User: Which surface does this 81-residue minibinder cover on its target, a dinitrogenase iron-molybdenum cofactor biosynthesis domain-containing protein from Methanosarcinaceae?

Target sequence: MSKMKICVTTKDNGPEAKTDPHFGRCAYFMFLDTDTIQHEFVKNPYAAESQGAGVQAAQYIADQGADMLICGNPGPNAVSVMETAGIRIVKYPEMKATEAVQKFLETNDI

Starting binder: SFKDMSLEEQLAELLKLRKEIFERIKSLKKIHRAIKAYIKKYGGGDLALLKLAVAKYFHKQYKKDYKIVEEMIREVKKKLS

Co-folded model of the target and the binder:
Amino acid sequence: MSKMKICVTTKDNGPEAKTDPHFGRCAYFMFLDTDTIQHEFVKNPYAAESQGAGVQAAQYIADQGADMLICGNPGPNAVSVMETAGIRIVKYPEMKATEAVQKFLETNDI
Amino acid sequence: SFKDMSLEEQLAELLKLRKEIFERIKSLKKIHRAIKAYIKKYGGGDLALLKLAVAKYFHKQYKKDYKIVEEMIREVKKKLS
């Protein structure tokens, strides 16, 4: 098993942040590095984009080296970008980001 | 590819991989202890508790990988002897 970089799309950057049901227009990306156990919230630069927010967010997440994404509902073009980059997508909208990560680890063998 | 390597090359790659896994286990154990001590002394919010769970999960997974690689090393050494 290799180290992972986990991305969660969230509504805010607080300790009880919930997953954002809007993938490309989420407020933040939370990145967690599984080797260092360090996290970072990054404000989504595409949240106010007039068009293509989902594809741009997907490309950004791929460029950051994420191996896994916990998110709301990405559109088919965003899914295609992430799948091409080898990112595993898990849909857990409206859930505490912390609970979403724990649920994924408990139910998936990666 | 690993299977195309000589047995000696396979052993060298497995020894390298075992060392890399060992260092990850060691690092995660230290991180896990530090987070646990912090939570005990100062309390932990949801994010600190998540980090503890993630560290524990990956520490466990790397320990499994270490055992698998050790078995592979034993098998290659048997073929070399």
């Amino acid at each position: 098993m290799s180290k992972m970089k986990i991305c969660v799309t969230t509504k805010d950057n607080g300790p009880e942040a919930k997953t954002d049901p809007h993938f490309g227009r989420c407020a933040y990306f939370m990145f967690l590095d599984t080797d260092t156990i360090q996290h970072e919230f990054v404000k989504n630069p595409y949240a106010a984009e007039s068009q293509g927010a989902g594809v741009q967010a997907a490309q950004y997440i791929a460029d950051q080296g994420a191996d896994m994404l916990i998110c709301g509902n990405p559109g088919p073009n965003a899914v295609s970008v992430m799948e091409t980059a080898g990112i595993r997508i898990v849909k857990y909208p409206e859930m505490k980001a912390t609970e979403a990560v724990q649920k994924f680890l408990e139910t998936n063998d990666i | 590819s690993f299977k195309d390597m000589s047995l000696e090359e396979q052993l060298a790659e497995l020894l390298k991989l075992r060392k890399e896994i060992f260092e990850r286990i060691k690092s995660l154990k230290k991180i896990h202890r530090a987070i646990k001590a912090y939570i005990k002394k100062y309390g932990g919010g949801d994010l600190a508790l998540l980090k503890l769970a993630v560290a524990k999960y990956f520490h466990k997974q790397y320990k499994k990988d270490y055992k698998i690689v050790e078995e592979m090393i034993r098998e290659v050494k048997k073929k070399l002897s």

Model: Two binder helices cover the target's strand residues Leu32, Ile37 and His39, the loop from Thr34 to Thr36, the N-terminus, and a helix face running from Thr98 to Leu105. All structures and binding effects here are computed, not measured. Each step makes one substitution in the parent sequence, meaning the best design so far.

User: Binder Ala55, in the second helix, rests against target Ile37. If we make A55S, do we lose predicted affinity?

Model: No, predicted affinity is kept. Serine still meets Ile37, so there seems to be room for a hydroxyl. With no clear gain, alanine stays.

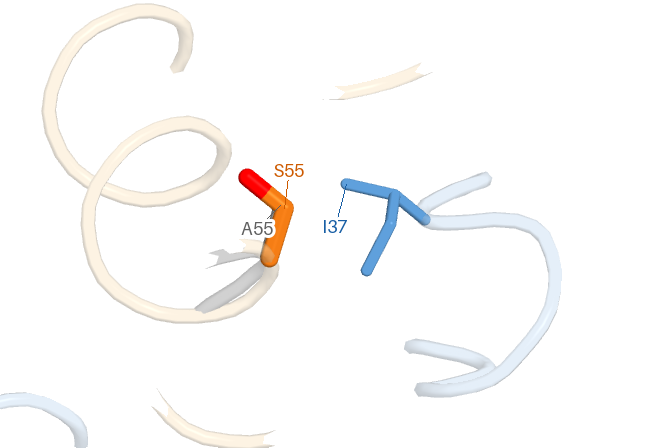
A55S beside target Ile37, with the old side chain gray, the new one orange and target residues blue, as in all the close-ups. Throughout, dashed lines are the polar contacts of just the one model drawn; the text follows the consensus of the predictions, so the two can differ.

User: Further along, binder Tyr62 touches target Met1 and hydrogen-bonds to Asp35 and the Lys3 backbone. Would the Y62N variant be predicted to bind less well than the parent sequence?

Model: No, it is predicted to bind better. Asparagine trades those contacts for packing and a backbone hydrogen bond at target Ser2. Binder Val54 also gains target Ile37, while binder Asp65 stops packing on Met1. A compact polar group may let the helix sit better against the N-terminus. Y62N enters the parent sequence.

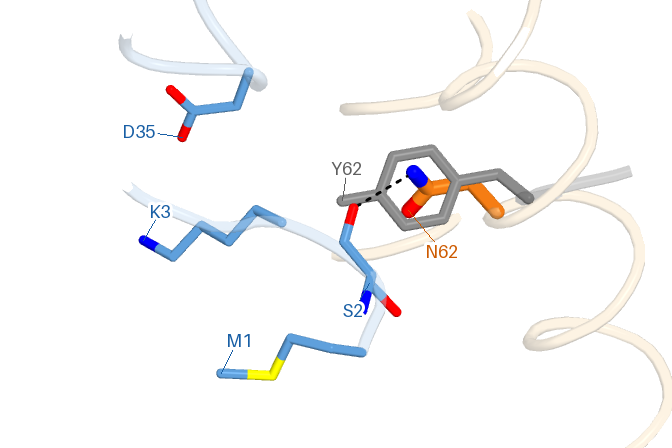
Y62N with target Met1, Ser2, Lys3 and Asp35.

User: In the first helix, binder Arg24 now lies against target Asp35 and the like-charged Lys3. By your best estimate, does R24N strengthen, weaken or preserve binding?

Model: It weakens it greatly, by this estimate. Asparagine only grazes target Ser2, and a new hydrogen bond from binder Tyr57 to the target's Asn108 backbone does not compensate. It is probably too short to reach Asp35.

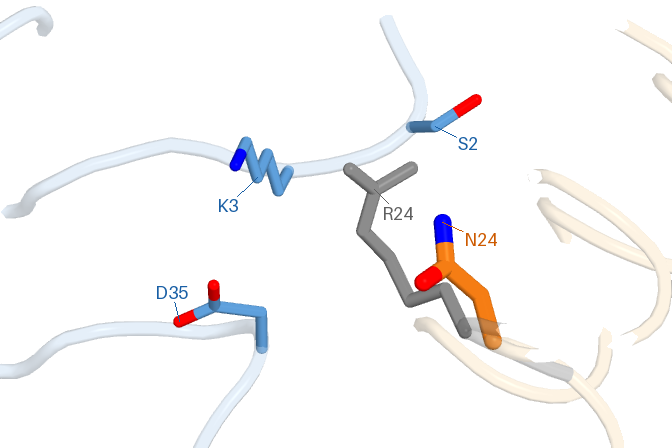
R24N with target Ser2, Lys3 and Asp35.

User: Binder Asn62 touches target Ser2 and bonds to its backbone. Does N62Q cost us predicted affinity?

Model: Yes, predicted affinity falls sharply. Glutamine keeps both interactions despite its extra methylene, so the contacts do not explain the drop.

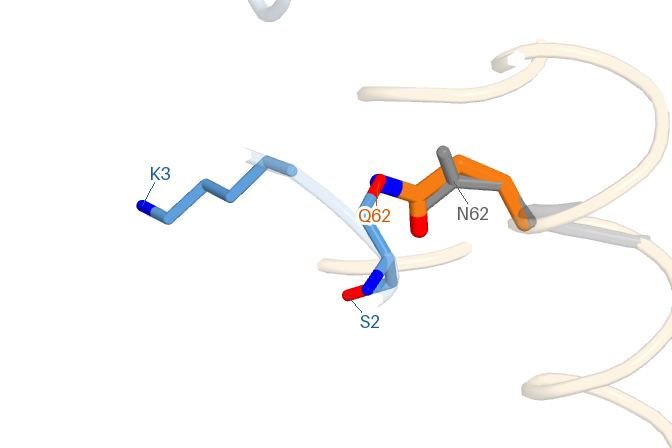
N62Q with target Ser2 and Lys3.

User: Binder Ser27, in the first helix, just brushes target Asp35. Would S27T bind less well in the model?

Model: No, it is expected to bind about as well. Threonine is equally marginal, suggesting that the added methyl has little to engage. Serine stays.

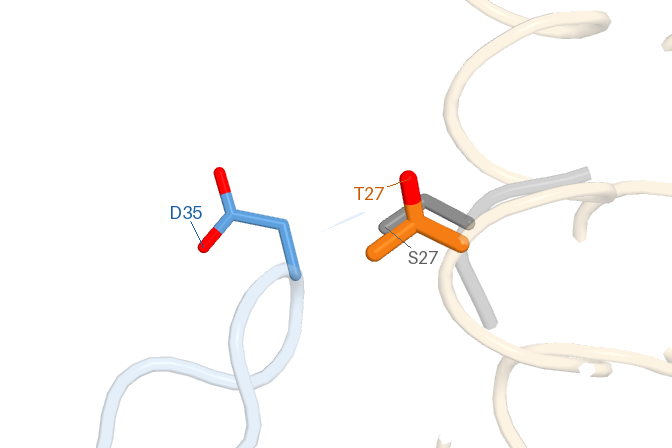
S27T beside target Asp35.

User: Back at binder Arg24, against target Lys3 and Asp35, what is your estimate for R24Q?

Model: It preserves binding, by this estimate. Glutamine lies against Asp35 and hydrogen-bonds to its backbone. Reaching that residue appears to matter more than carrying a positive charge. The parent sequence keeps arginine.

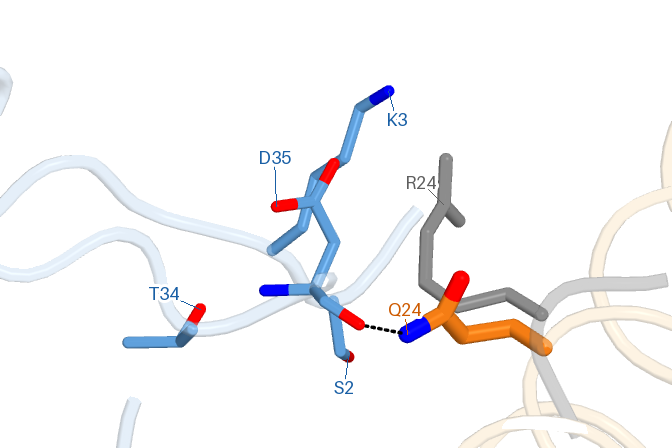
R24Q with target Ser2, Lys3, Thr34 and Asp35.

User: If we make R24S, replacing the same arginine next to Lys3 and Asp35, do we lose predicted affinity?

Model: Yes, it falls in the prediction. Serine makes no lasting target contact, and binder Asn62 loses its bond to target Ser2, although binder Tyr57 gains one to the target's Asn108 backbone. This fits a need for length, but leaves unexplained why asparagine fares worse than serine.

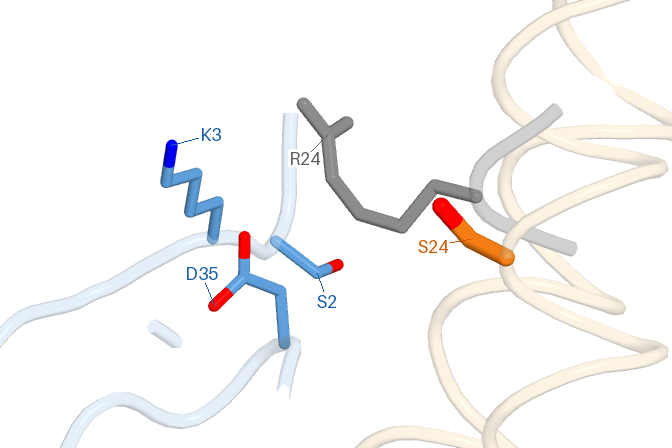
R24S with target Ser2, Lys3 and Asp35.

User: Binder Val54, midway along the second helix, nestles against target Leu32, Thr34 and Ile37. Would V54R be expected to bind less well than the parent sequence?

Model: Yes, far less well, and the prediction settles on no reliable arrangement of the complex. A long, charged side chain probably cannot fit this largely nonpolar patch, where burial would also strip away its water.

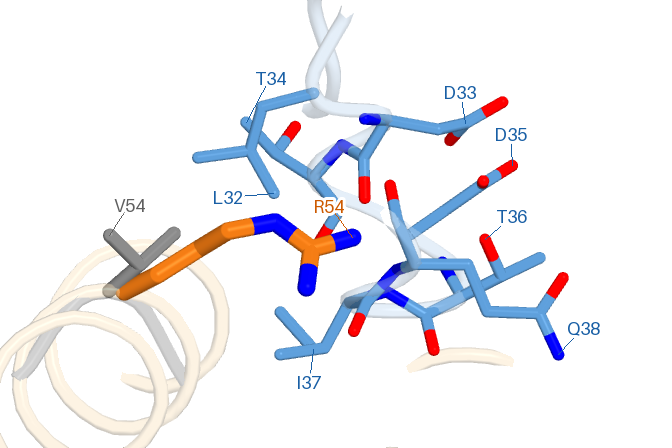
V54R overlaid on the parent pose, with target residues Leu32 through Gln38.

User: Near the start of that helix, binder Leu47 leans on target His39. Do you estimate that L47A strengthens, weakens or preserves binding?

Model: It weakens it severely, by this estimate, and the binder's placement becomes uncertain. Alanine's lone methyl likely cannot cover the histidine ring as leucine does.

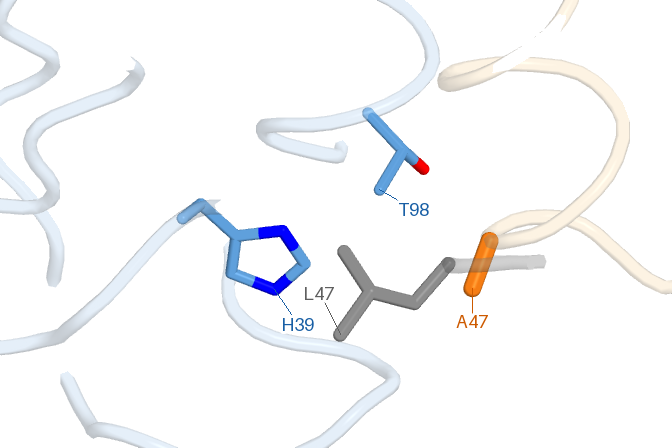
L47A with target His39 and Thr98.

User: Binder Asp46 forms a salt bridge with target Lys96 but sits near the like-charged Glu16. With D46Y, do we lose predicted affinity?

Model: Yes, predicted affinity drops steeply. Tyrosine touches target Thr19, Tyr92, Lys96 and Ala97, but cannot form the salt bridge. The lost charge pairing, or the ring's bulk, may outweigh the new packing.

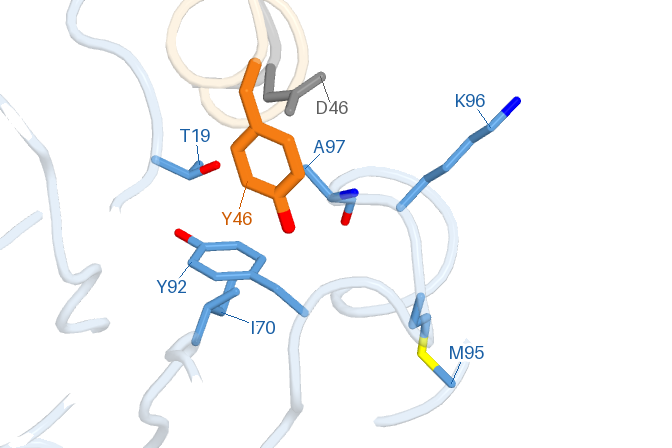
D46Y with the old binder overlaid on the new pose, showing target Thr19, Tyr92, Lys96 and Ala97.

User: Binder Leu50 sits against Thr98, Val101 and Gln102 on the target's helix. Would L50G bind less well, as modelled?

Model: Yes, much less well as modelled, with no dependable docking position. Glycine removes the side chain that covers this helix face and may also loosen the binder's own helix.

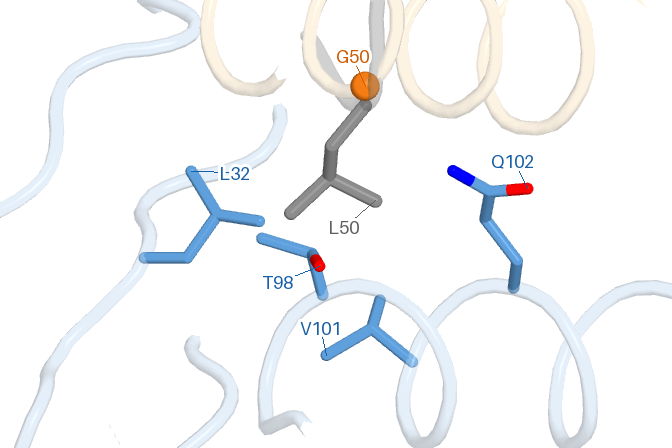
L50G overlaid on the parent pose, with target Leu32, Thr98, Val101 and Gln102.

User: What is your estimate for L50V, at that same leucine facing Thr98, Val101 and Gln102?

Model: Binding weakens, by this estimate, though less than with glycine. Valine retains Thr98 and Val101 but misses Gln102. It is nonpolar, yet probably too short to fill the space, and its beta branch suits a helix less well.

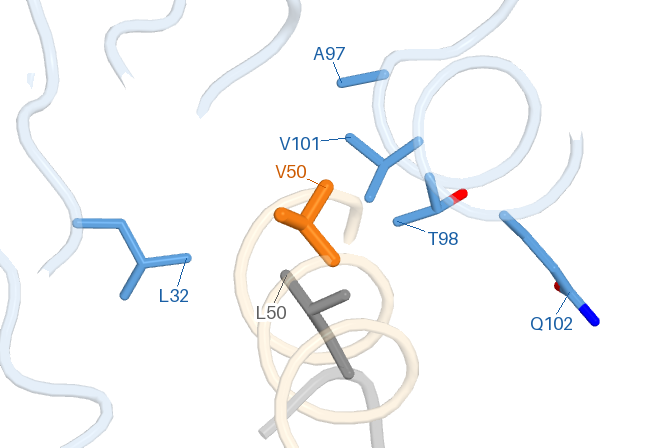
L50V with target Leu32, Thr98, Val101 and Gln102.

User: Binder Asn62 has its hydrogen bond to the target's Ser2 backbone. If we make N62L, does predicted affinity suffer?

Model: Yes, predicted affinity falls. Leucine's side chain cannot hydrogen-bond and hardly reaches Ser2. Since glutamine keeps the bond and fares worse still, the site seems to favor asparagine's size and polarity together.

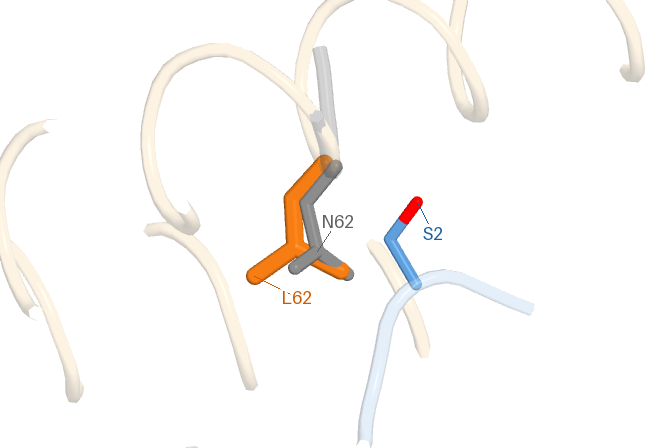
N62L beside target Ser2.

User: Returning to binder Leu50 on target Thr98, Val101 and Gln102, would L50Q be expected to bind less well than the parent sequence?

Model: Yes, far less well in the prediction. The binder adopts another pose, with glutamine touching target Met4 and hydrogen-bonding to Arg88. The original site apparently disfavors a polar amide in place of leucine's hydrocarbon.

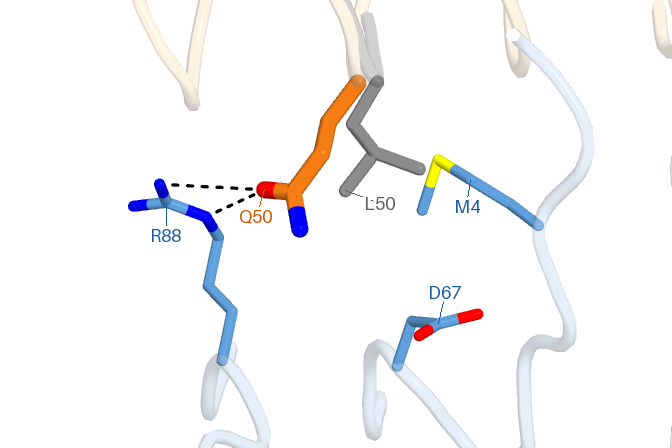
L50Q with the old binder overlaid on the new pose, showing target Met4, Asp67 and Arg88.

User: Binder Val54 contacts target Leu32, Thr34 and Ile37. By your estimate, does V54A strengthen, weaken or preserve binding?

Model: It weakens it, by this estimate. Alanine only skims target Ile37 and Leu105, probably leaving a gap. Together with the arginine result, this points to a snug site for a modest nonpolar side chain.

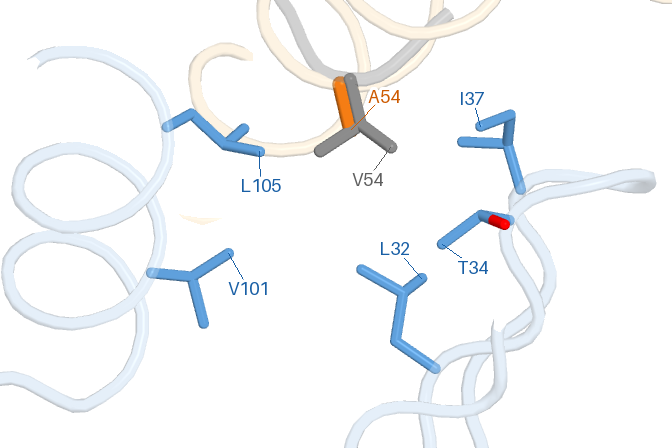
V54A with target Leu32, Thr34, Ile37 and Leu105.

User: One turn on, binder Phe58 touches target Ser2, Met4, Thr34, Leu105 and Ile110. If we make F58H, do we lose predicted affinity?

Model: Yes, predicted affinity falls heavily, and no trustworthy pose emerges. Histidine is also aromatic, but it is smaller and more polar, likely a poor match for the methionine, leucine and isoleucine gathered here.

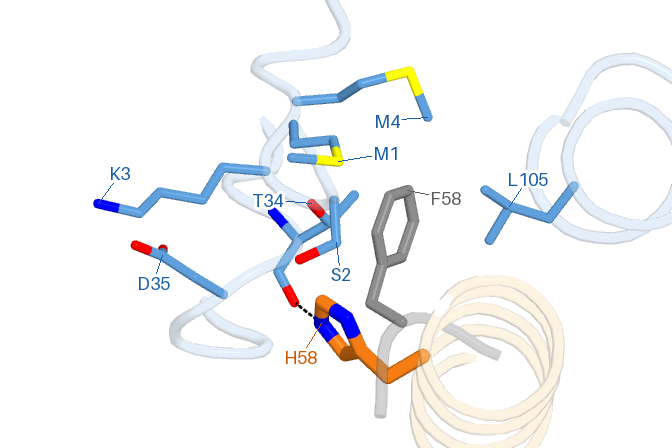
F58H with target Ser2, Met4, Thr34 and Leu105.

User: Binder Lys51, in the second helix, lies along target Ile37 and His39 and hydrogen-bonds to the histidine. Would K51M bind less well in the model?

Model: No, about as well in the model. Methionine gives up the hydrogen bond, keeps both packing partners and adds target Leu32. Extra nonpolar contact may offset the lost bond. Lysine stays.

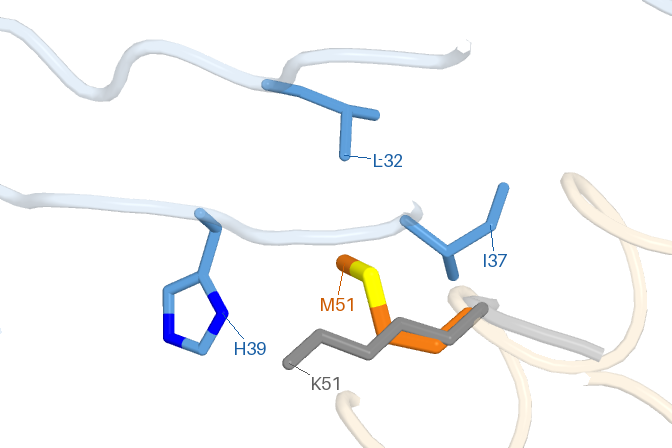
K51M with target Leu32, Ile37 and His39.

User: Binder Gln61, further along that helix, makes only glancing contact with target Ile110. What is your best estimate for Q61K?

Model: It strengthens binding, by this estimate. Lysine hydrogen-bonds to the backbone of Ile110. That residue ends the target chain shown, so a terminal carboxylate may attract the positive charge. Q61K joins Y62N in the parent sequence.

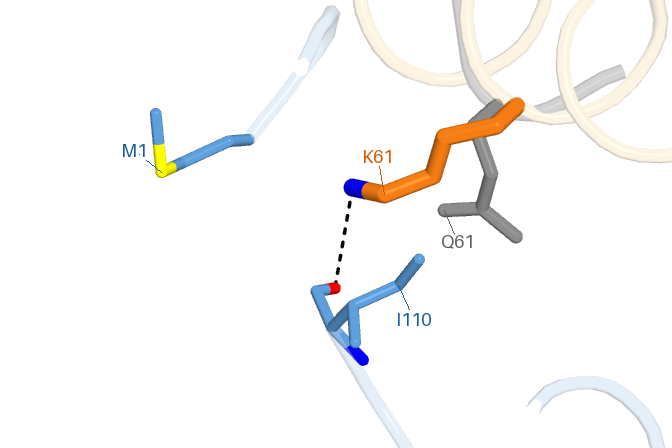
Q61K with target Met1 and Ile110.

User: In this parent sequence, binder Leu47 touches target Pro15, His39 and Thr98. If we make L47M, do we lose predicted affinity?

Model: No, we gain a great deal in the prediction. Methionine keeps His39 and Thr98 and lets go of Pro15, so the contacts alone do not explain the gain. Its flexible, unbranched chain may fit between them better while supplying the bulk alanine lacks. L47M is carried forward.

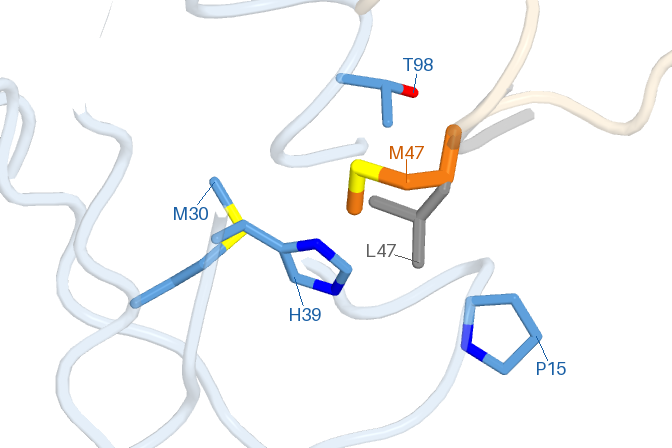
L47M with target Pro15, Met30, His39 and Thr98.

User: Which design comes out best, and what does this target want from a binder?

Model: The best design combines Y62N, Q61K and L47M. It has a confidently modelled interface and is predicted to bind far better than the starting binder.

Final sequence: SFKDMSLEEQLAELLKLRKEIFERIKSLKKIHRAIKAYIKKYGGGDMALLKLAVAKYFHKKNKKDYKIVEEMIREVKKKLS

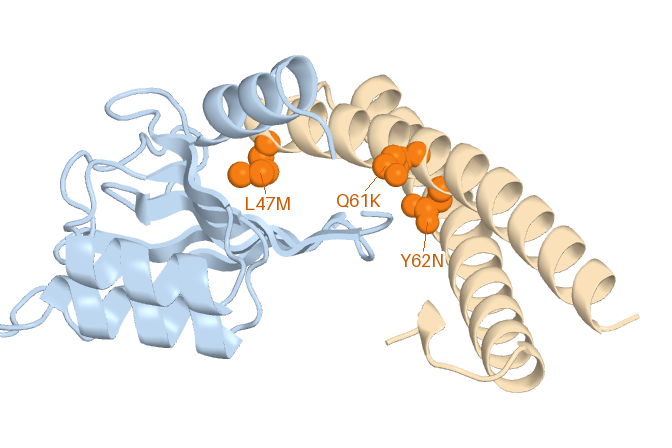
The final complex, with the target pale blue, the binder pale orange and the side chains that differ from the start as orange spheres.

The predictions favor a well-fitted nonpolar stripe along the binder's second helix: Met47 against target His39 and Thr98, Leu50 against Thr98 and Val101, Val54 against Leu32, Thr34 and Ile37, and Phe58 among Met4, Leu105 and Ile110. Binder Leu28, Ile31 and Tyr57 add packing, but no step varies them.

Around that stripe, they favor binder Asp46 paired with target Lys96, Asn62 at the Ser2 backbone, and arginine or glutamine at position 24 to reach Asp35. Lysine is favored at 61, although its bond to target Ile110 is not evident in the final model. Binder positions 27, 51 and 55 tolerate the substitutions tried.

The predictions argue against shrinking the stripe's side chains or making them polar or charged, shortening position 24 below glutamine's reach, putting tyrosine at 46, or exchanging Asn62 for glutamine or leucine.